The target is a 4,5-dioxygenase from Acinetobacter. The site combines a stretch of helix with neighbouring loops, and the binder is a helical miniprotein of 94 residues.

Target sequence: MKYHAHVFFELDQTAQVQELHLRLQEVLSGSVTVSRLLYKAVGPLPKPMFQMEFSQDEFAQVKYVLTQIFHGFSILIHPLLENEYLAHTQYATWIGTPLNLNLECL

Starting binder sequence: MTEEEKEKALEKYKDLDEKAKNILLESAKLFAKAGLSKKEATKLMNKIAADLIRLVAEKVKDDEEEHFMIELLMEHKKEAMKVYLKLMGLKDDQ

Predicted starting complex, target first:
């Protein structure tokens, strides 16, 4: 089972997120993929964010590290399922304040 | 991006980049002249940078070029804050 995590931020937090994003990559193993920052909404994602991809074996570690490094940020973790709507709703895990996703494009 | 691709992107968006750099620099000088605290100046500079990021995202259509131009913008912000700190006689805390 593969997962995506999305760490959402506001554009005026860009400098802070750039620093934390670098630190995140230094702490996690190379098997965890971390994307570059995206500075606009895309698909169901309503705000600037970056994406991570990882396996089920890495879930607990990634969740813990995100909770520590990105304390106070809204973070969505979801499995990669053929039913993307359920992946982003019923099977989603939120760290911090949940956001209203643009579910119409799912 | 290759160094050649970065050079082409910068040439293509040179006017946008130079205008963003100048806005950040002149804002930093203004904040120092007005006597804003480091906290106030940082907060306002972050808001200005957010508006400039939004402008770059609107004008730069290629995703890799956009990312590069925003990284460059954030370097300009860092350099502008160094100018503010120097004018105020403060040390760079990183």
């Amino acid at each position: 089972m593969k997962y995506h995590a999305h760490v959402f931020f506001e554009l005026d937090q860009t400098a802070q997120v750039q620093e934390l994003h670098l630190r995140l990559q230094e702490v996690l193993s190379g098997s965890v993929t971390v994307s570059r920052l995206l500075y606009k909404a895309v698909g169901p994602l309503p705000k600037p964010m970056f994406q991570m991809e990882f396996s089920q074996d890495e879930f607990a570690q990634v969740k813990y590290v995100l909770t520590q490094i990105f304390h106070g940020f809204s973070i969505l973790i979801h499995p990669l399922l053929e039913n993307e709507y359920l992946a982003h709703t019923q099977y989603a895990t939120w760290i911090g304040t949940p956001l209203n996703l643009n579910l119409e494009c799912l | 991006m290759t160094e050649e691709e970065k050079e082409k992107a910068l040439e293509k968006y040179k006017d946008l980049d130079e205008k963003a750099k100048n806005i950040l620099l002149e804002s930093a000088k203004l904040f120092a002249k007005a006597g804003l605290s480091k906290k106030e100046a940082t907060k306002l500079m972050n808001k200005i940078a957010a508006d400039l990021i939004r402008l770059v995202a609107e004008k730069v259509k290629d995703d890799e070029e956009e990312h590069f131009m925003i990284e460059l913008l954030m370097e300009h912000k860092k350099e502008a804050m160094k100018v503010y700190l120097k004018l105020m006689g403060l040390k760079d805390d990183q």

On the target, Thr14, Ala15 and Gln18 are helical, while Leu11, Asp12, Arg36, Leu37, Tyr39 and Lys40 lie in loops. The starting binder meets this surface with its second and third helices. Every structure and binding outcome described here is computed, not measured. Each mutant carries one swap in the binder and is compared with the template, meaning the best design up to that point.

## Mutant 1: His67Gln

With His67Gln in place, the target is predicted to be engaged far less well than by the template. Binder His67, in helix 3, rests against target Arg36, and glutamine keeps that contact. The flat imidazole ring may suit this surface better than a flexible amide, although the contacts alone do not explain the loss.

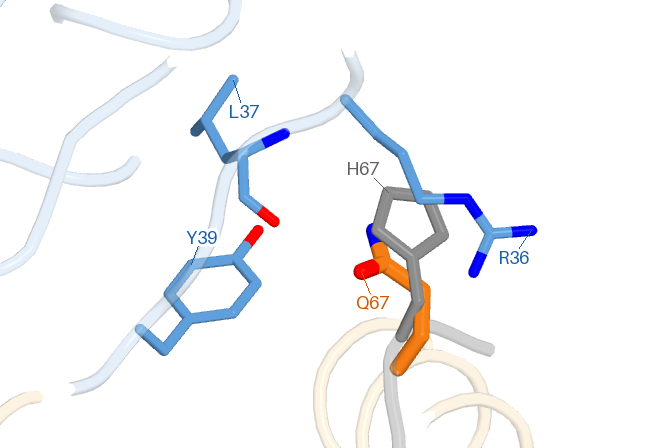
His67Gln near target Arg36, Leu37 and Tyr39, with the old side chain in gray, the new one in orange and target residues in blue. Throughout, dashed lines are the polar contacts of just the one model drawn; the discussion ignores those that don't recur across predictions.

## Mutant 2: Asp15Lys

The binder bearing Asp15Lys is expected to engage the target about as tightly as the template does. The swap reverses a charge in helix 1, where neither side chain makes lasting contact with the target, which probably accounts for the tolerance. It is not carried forward.

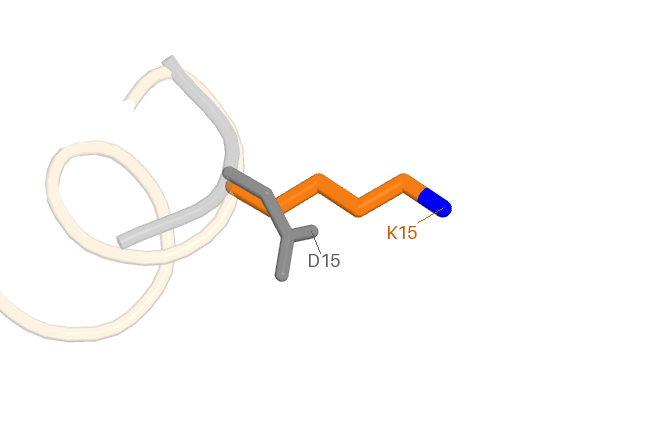
Asp15Lys, with no target residue near enough to be drawn.

## Mutant 3: Ala50Leu

Ala50Leu, in helix 2, strongly disfavors predicted binding. Leucine lies against target Leu11 and Asp12, as alanine does, but the surrounding interface shifts. The backbones of binder Ala57 and Val60 gain hydrogen bonds to target Lys40, and binder Asp63 meets target Leu38. Meanwhile, binder Asn46 loses target Asp12, and binder Ile53 loses target Tyr39. The added bulk seems to push the binder into a poorer fit.

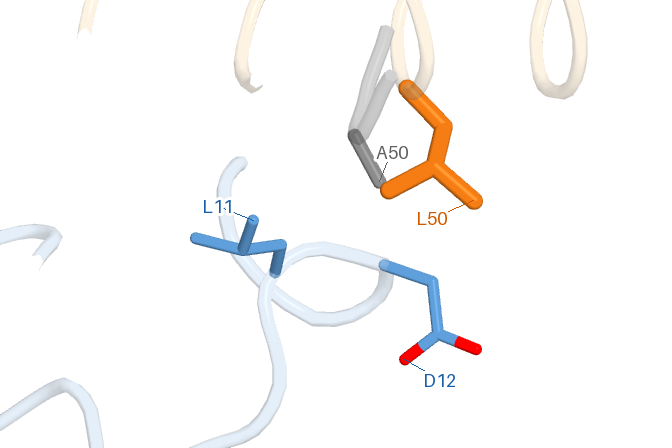
Ala50Leu beside target Leu11 and Asp12.

## Mutant 4: Ile70Arg

With Ile70Arg in place, modelled engagement is much poorer than with the template. Ile70, in binder helix 3, provides a nonpolar surface for target Tyr39. The arginine mutant cannot be placed reliably on the target, so its contacts are unknown, but a long, charged side chain is plausibly a poor substitute in this packing role.

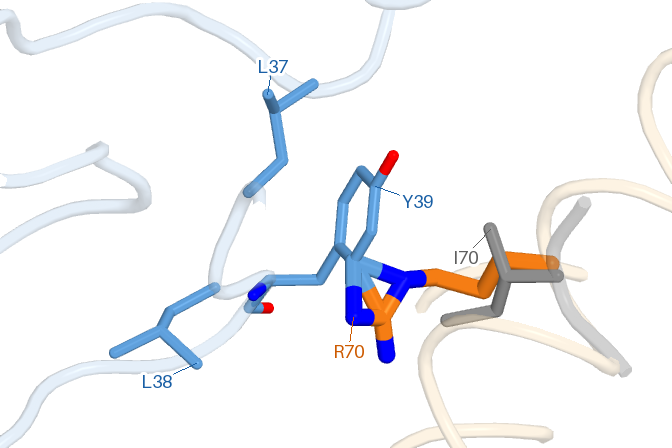
Ile70Arg with target Leu37, Leu38 and Tyr39.

## Mutant 5: Met74Arg

The binder bearing Met74Arg is predicted to hold the target far less tightly than the template does. Met74, a turn further along binder helix 3, covers target Thr14 and Ala15. No dependable bound arrangement emerges with arginine. These small target residues offer methyl groups and no countercharge, which probably suits methionine better.

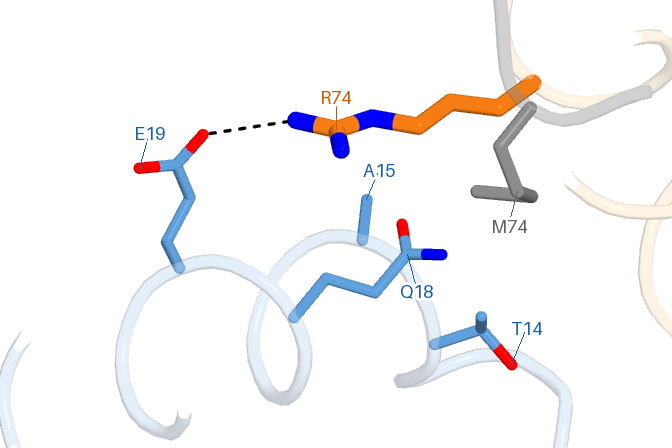
Met74Arg with target Thr14, Ala15, Gln18 and Glu19.

## Mutant 6: Ile70Phe

Ile70Phe weighs heavily against computed binding. The contact between binder Ile70 and target Tyr39 gives way to an uncertain docking geometry, even though phenylalanine is also hydrophobic. Taken with the arginine result, this suggests that the position depends on a compact shape and that hydrophobicity alone is insufficient.

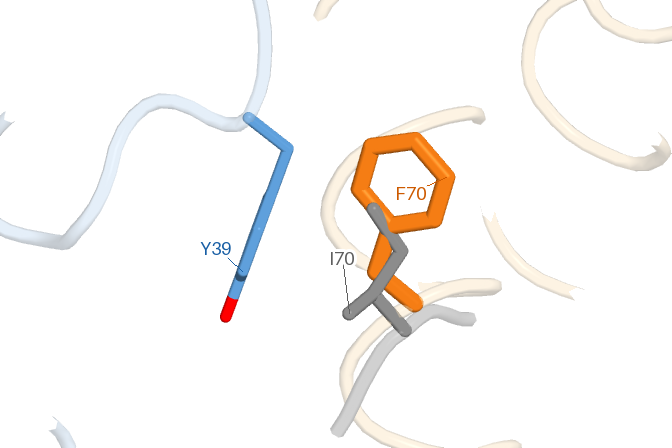
Ile70Phe next to target Tyr39.

## Mutant 7: Ala50Glu

With Ala50Glu in place, the target is expected to be bound far more weakly than by the template. Alanine fits against target Leu11 and Asp12, whereas the glutamate mutant has no well-defined placement. Crowding is again a likely cause, perhaps compounded by repulsion from target Asp12.

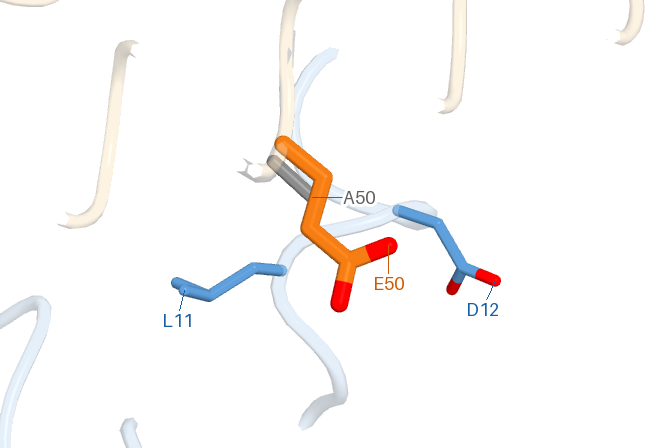
Ala50Glu beside target Leu11 and Asp12.

## Mutant 8: Arg54Phe

The binder bearing Arg54Phe engages the target less tightly than the template in the prediction. Both side chains lean on target Leu11 from helix 2. The mutant adds a salt bridge from binder Lys47 to target Asp12 and a hydrogen bond from the backbone of binder Ala57 to target Lys40, so the contacts leave the decline unexplained.

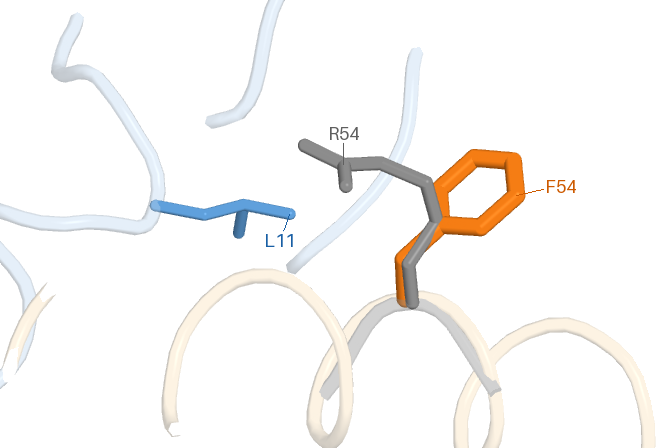
Arg54Phe next to target Leu11.

## Mutant 9: Ala57Gln

Ala57Gln, in helix 2, favors predicted binding. Alanine only grazes target Lys40, while the longer glutamine reaches the backbone of target Tyr39 and forms a hydrogen bond. In helix 3, binder Asp63 and Glu64 gain salt bridges to target Lys40 and Arg36, respectively. Binder His67 now touches target Tyr39, and binder Ile53 ceases to. The amide may anchor the target loop and help the nearby charges pair. This mutant becomes the template.

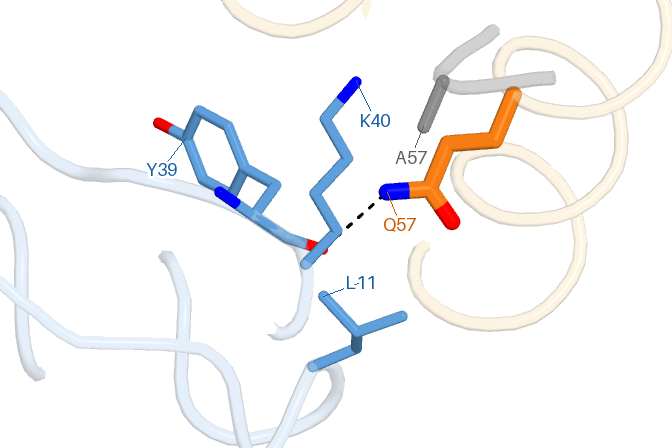
Ala57Gln with target Leu11, Tyr39 and Lys40.

## Mutant 10: His67Gln alongside Gln57

With His67Gln added to the new template, computed engagement is far worse. Glutamine preserves the histidine's contacts with target Arg36 and Tyr39 and adds a hydrogen bond to the backbone of target Leu37. However, binder Ile53 parts from target Thr14, and binder Glu71 loses its hydrogen bond to target Gln18. A local gain can therefore accompany a poorer interface overall.

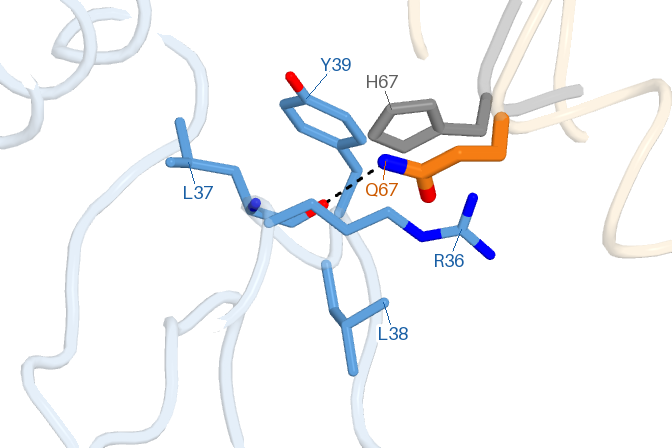
His67Gln with target Arg36, Leu37, Leu38 and Tyr39.

## Mutant 11: Ile53Phe

The binder bearing Ile53Phe is modelled as binding much less tightly than the template. Ile53, in binder helix 2, sits against target Leu11 and Thr14. Phenylalanine yields no trustworthy complex, possibly because its rigid ring does not fit the space occupied by the branched side chain.

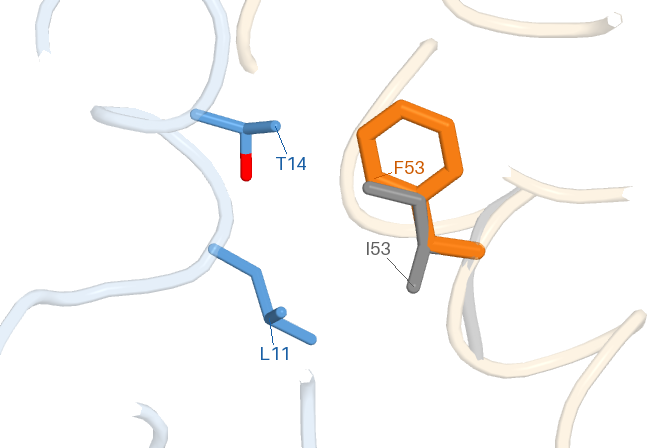
Ile53Phe, superposed on the template's pose, with target Leu11 and Thr14.

## Mutant 12: Asn46Tyr

Asn46Tyr, in helix 2, is predicted to be highly unfavorable for binding. Asparagine touches target Asp12, and tyrosine retains this contact while extending to target Ala15. The wider reach does not explain the result, though a small polar group may be easier to accommodate beside the aspartate than a large ring.

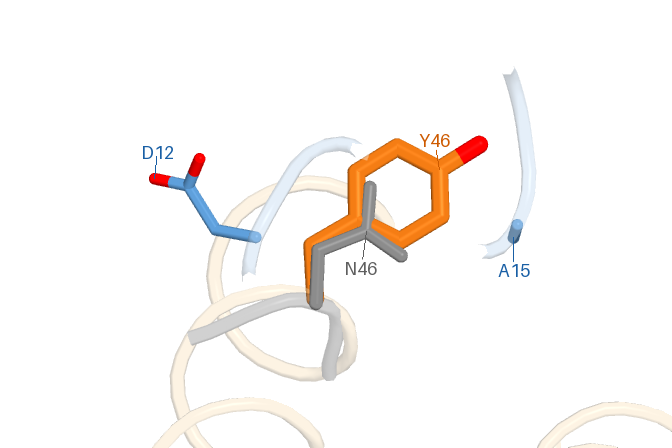
Asn46Tyr with target Asp12 and Ala15.

## Mutant 13: Ala50Asn

With Ala50Asn in place, expected engagement falls far below that of the template. Alanine's fit against target Leu11 and Asp12 is replaced by an unresolved binding mode. Nonpolar, acidic and neutral polar replacements all fare badly here, pointing to their greater size as the shared problem.

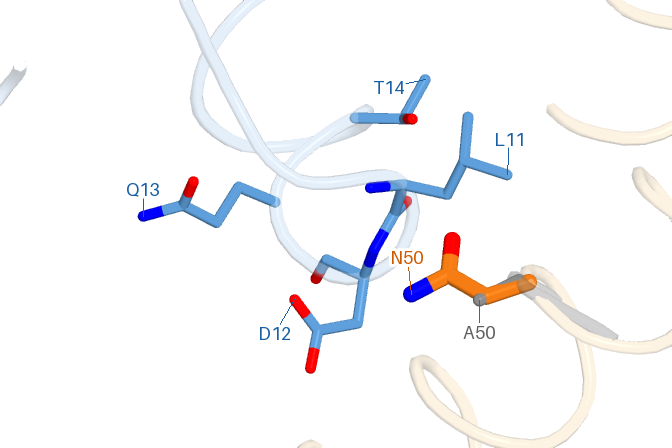
Ala50Asn, superposed on the template's pose, with target Leu11, Asp12, Gln13 and Thr14.

## Mutant 14: Met74Ser

The binder bearing Met74Ser is computed to grip the target far less tightly than the template does. In the template, binder Met74 spans target Thr14, Ala15 and Gln18. Serine hydrogen-bonds to that glutamine but gives up the packing. As with arginine, the loss of a fitting nonpolar cover for the target helix is a plausible cause.

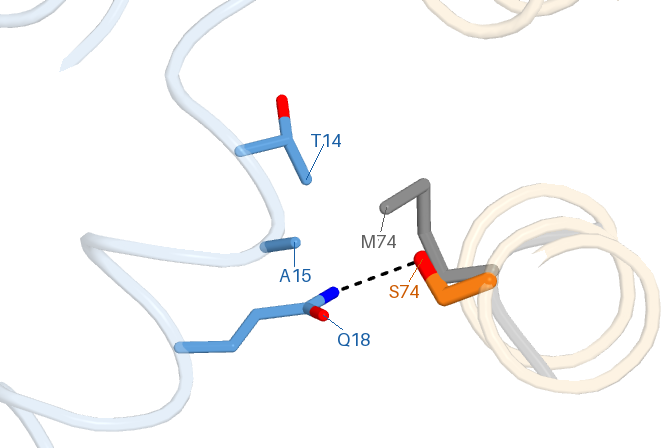
Met74Ser with target Thr14, Ala15 and Gln18.

## Mutant 15: Ala34Gln

Ala34Gln, in helix 1, favors modelled binding. Neither residue touches the target consistently, so direct contacts do not explain the gain, and an indirect effect on the binder's fold is only a possibility. The swap joins Ala57Gln in the template.

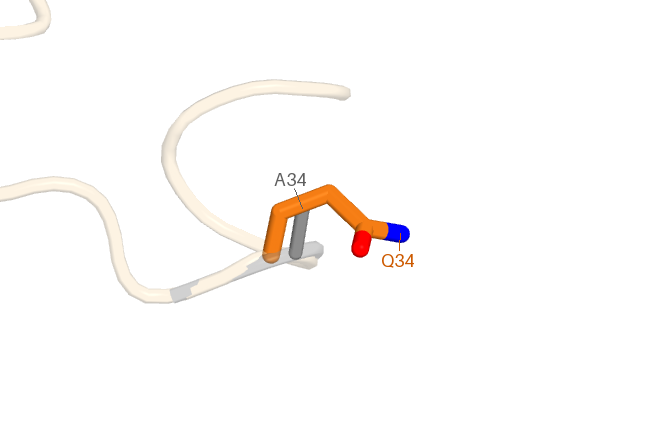
Ala34Gln, with no target residue within drawing range.

## Mutant 16: His67Gln alongside Gln34 and Gln57

With His67Gln in this background, the target is predicted to be engaged less well than by the template. Histidine and glutamine both contact target Arg36 and Tyr39, and both hydrogen-bond to the backbone of target Leu37. The contacts do not distinguish them, but the preference for histidine in every background suggests that its ring fits this loop better.

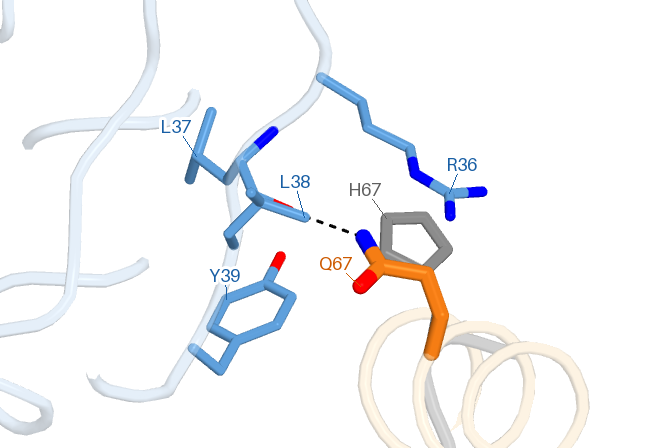
His67Gln beside target Arg36, Leu37, Leu38 and Tyr39.

## Final design and target preferences

The best design carries Ala34Gln and Ala57Gln. It is predicted to bind far better than the starting design, and its interface is modelled with confidence.

Final binder sequence: MTEEEKEKALEKYKDLDEKAKNILLESAKLFAKQGLSKKEATKLMNKIAADLIRLVQEKVKDDEEEHFMIELLMEHKKEAMKVYLKLMGLKDDQ

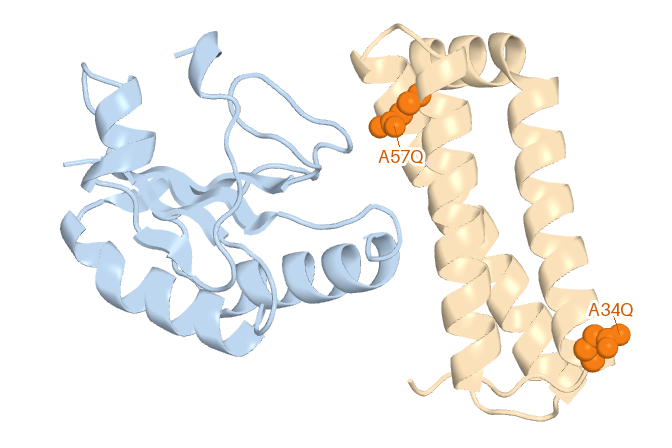
The final complex, with the target in pale blue, the binder in pale orange and the side chains that differ from the start as orange spheres.

Along binder helix 2, the predictions favor modest side chains facing target Leu11, Asp12 and Thr14: a small polar Asn46, a very small Ala50 and a branched aliphatic Ile53. Arginine is preferred to phenylalanine at binder position 54, and glutamine at position 57 supplies the reach to bond with the backbone of target Tyr39. Away from the interface, binder Gln34 is favored for reasons that remain unclear.

Along helix 3, they favor binder His67 against the target loop from Arg36 to Tyr39, a compact hydrophobic Ile70 on target Tyr39, and a long nonpolar Met74 across target Thr14, Ala15 and Gln18. Acidic binder residues complete the modelled interface, although no swap tests them: Asp63 and Glu66 pair with target Lys40, Glu64 pairs with target Arg36, and Glu71 hydrogen-bonds to target Gln18 and Tyr39. The predictions argue against added bulk at binder positions 46, 50, 53 and 70, glutamine at 67, and arginine or serine at 74.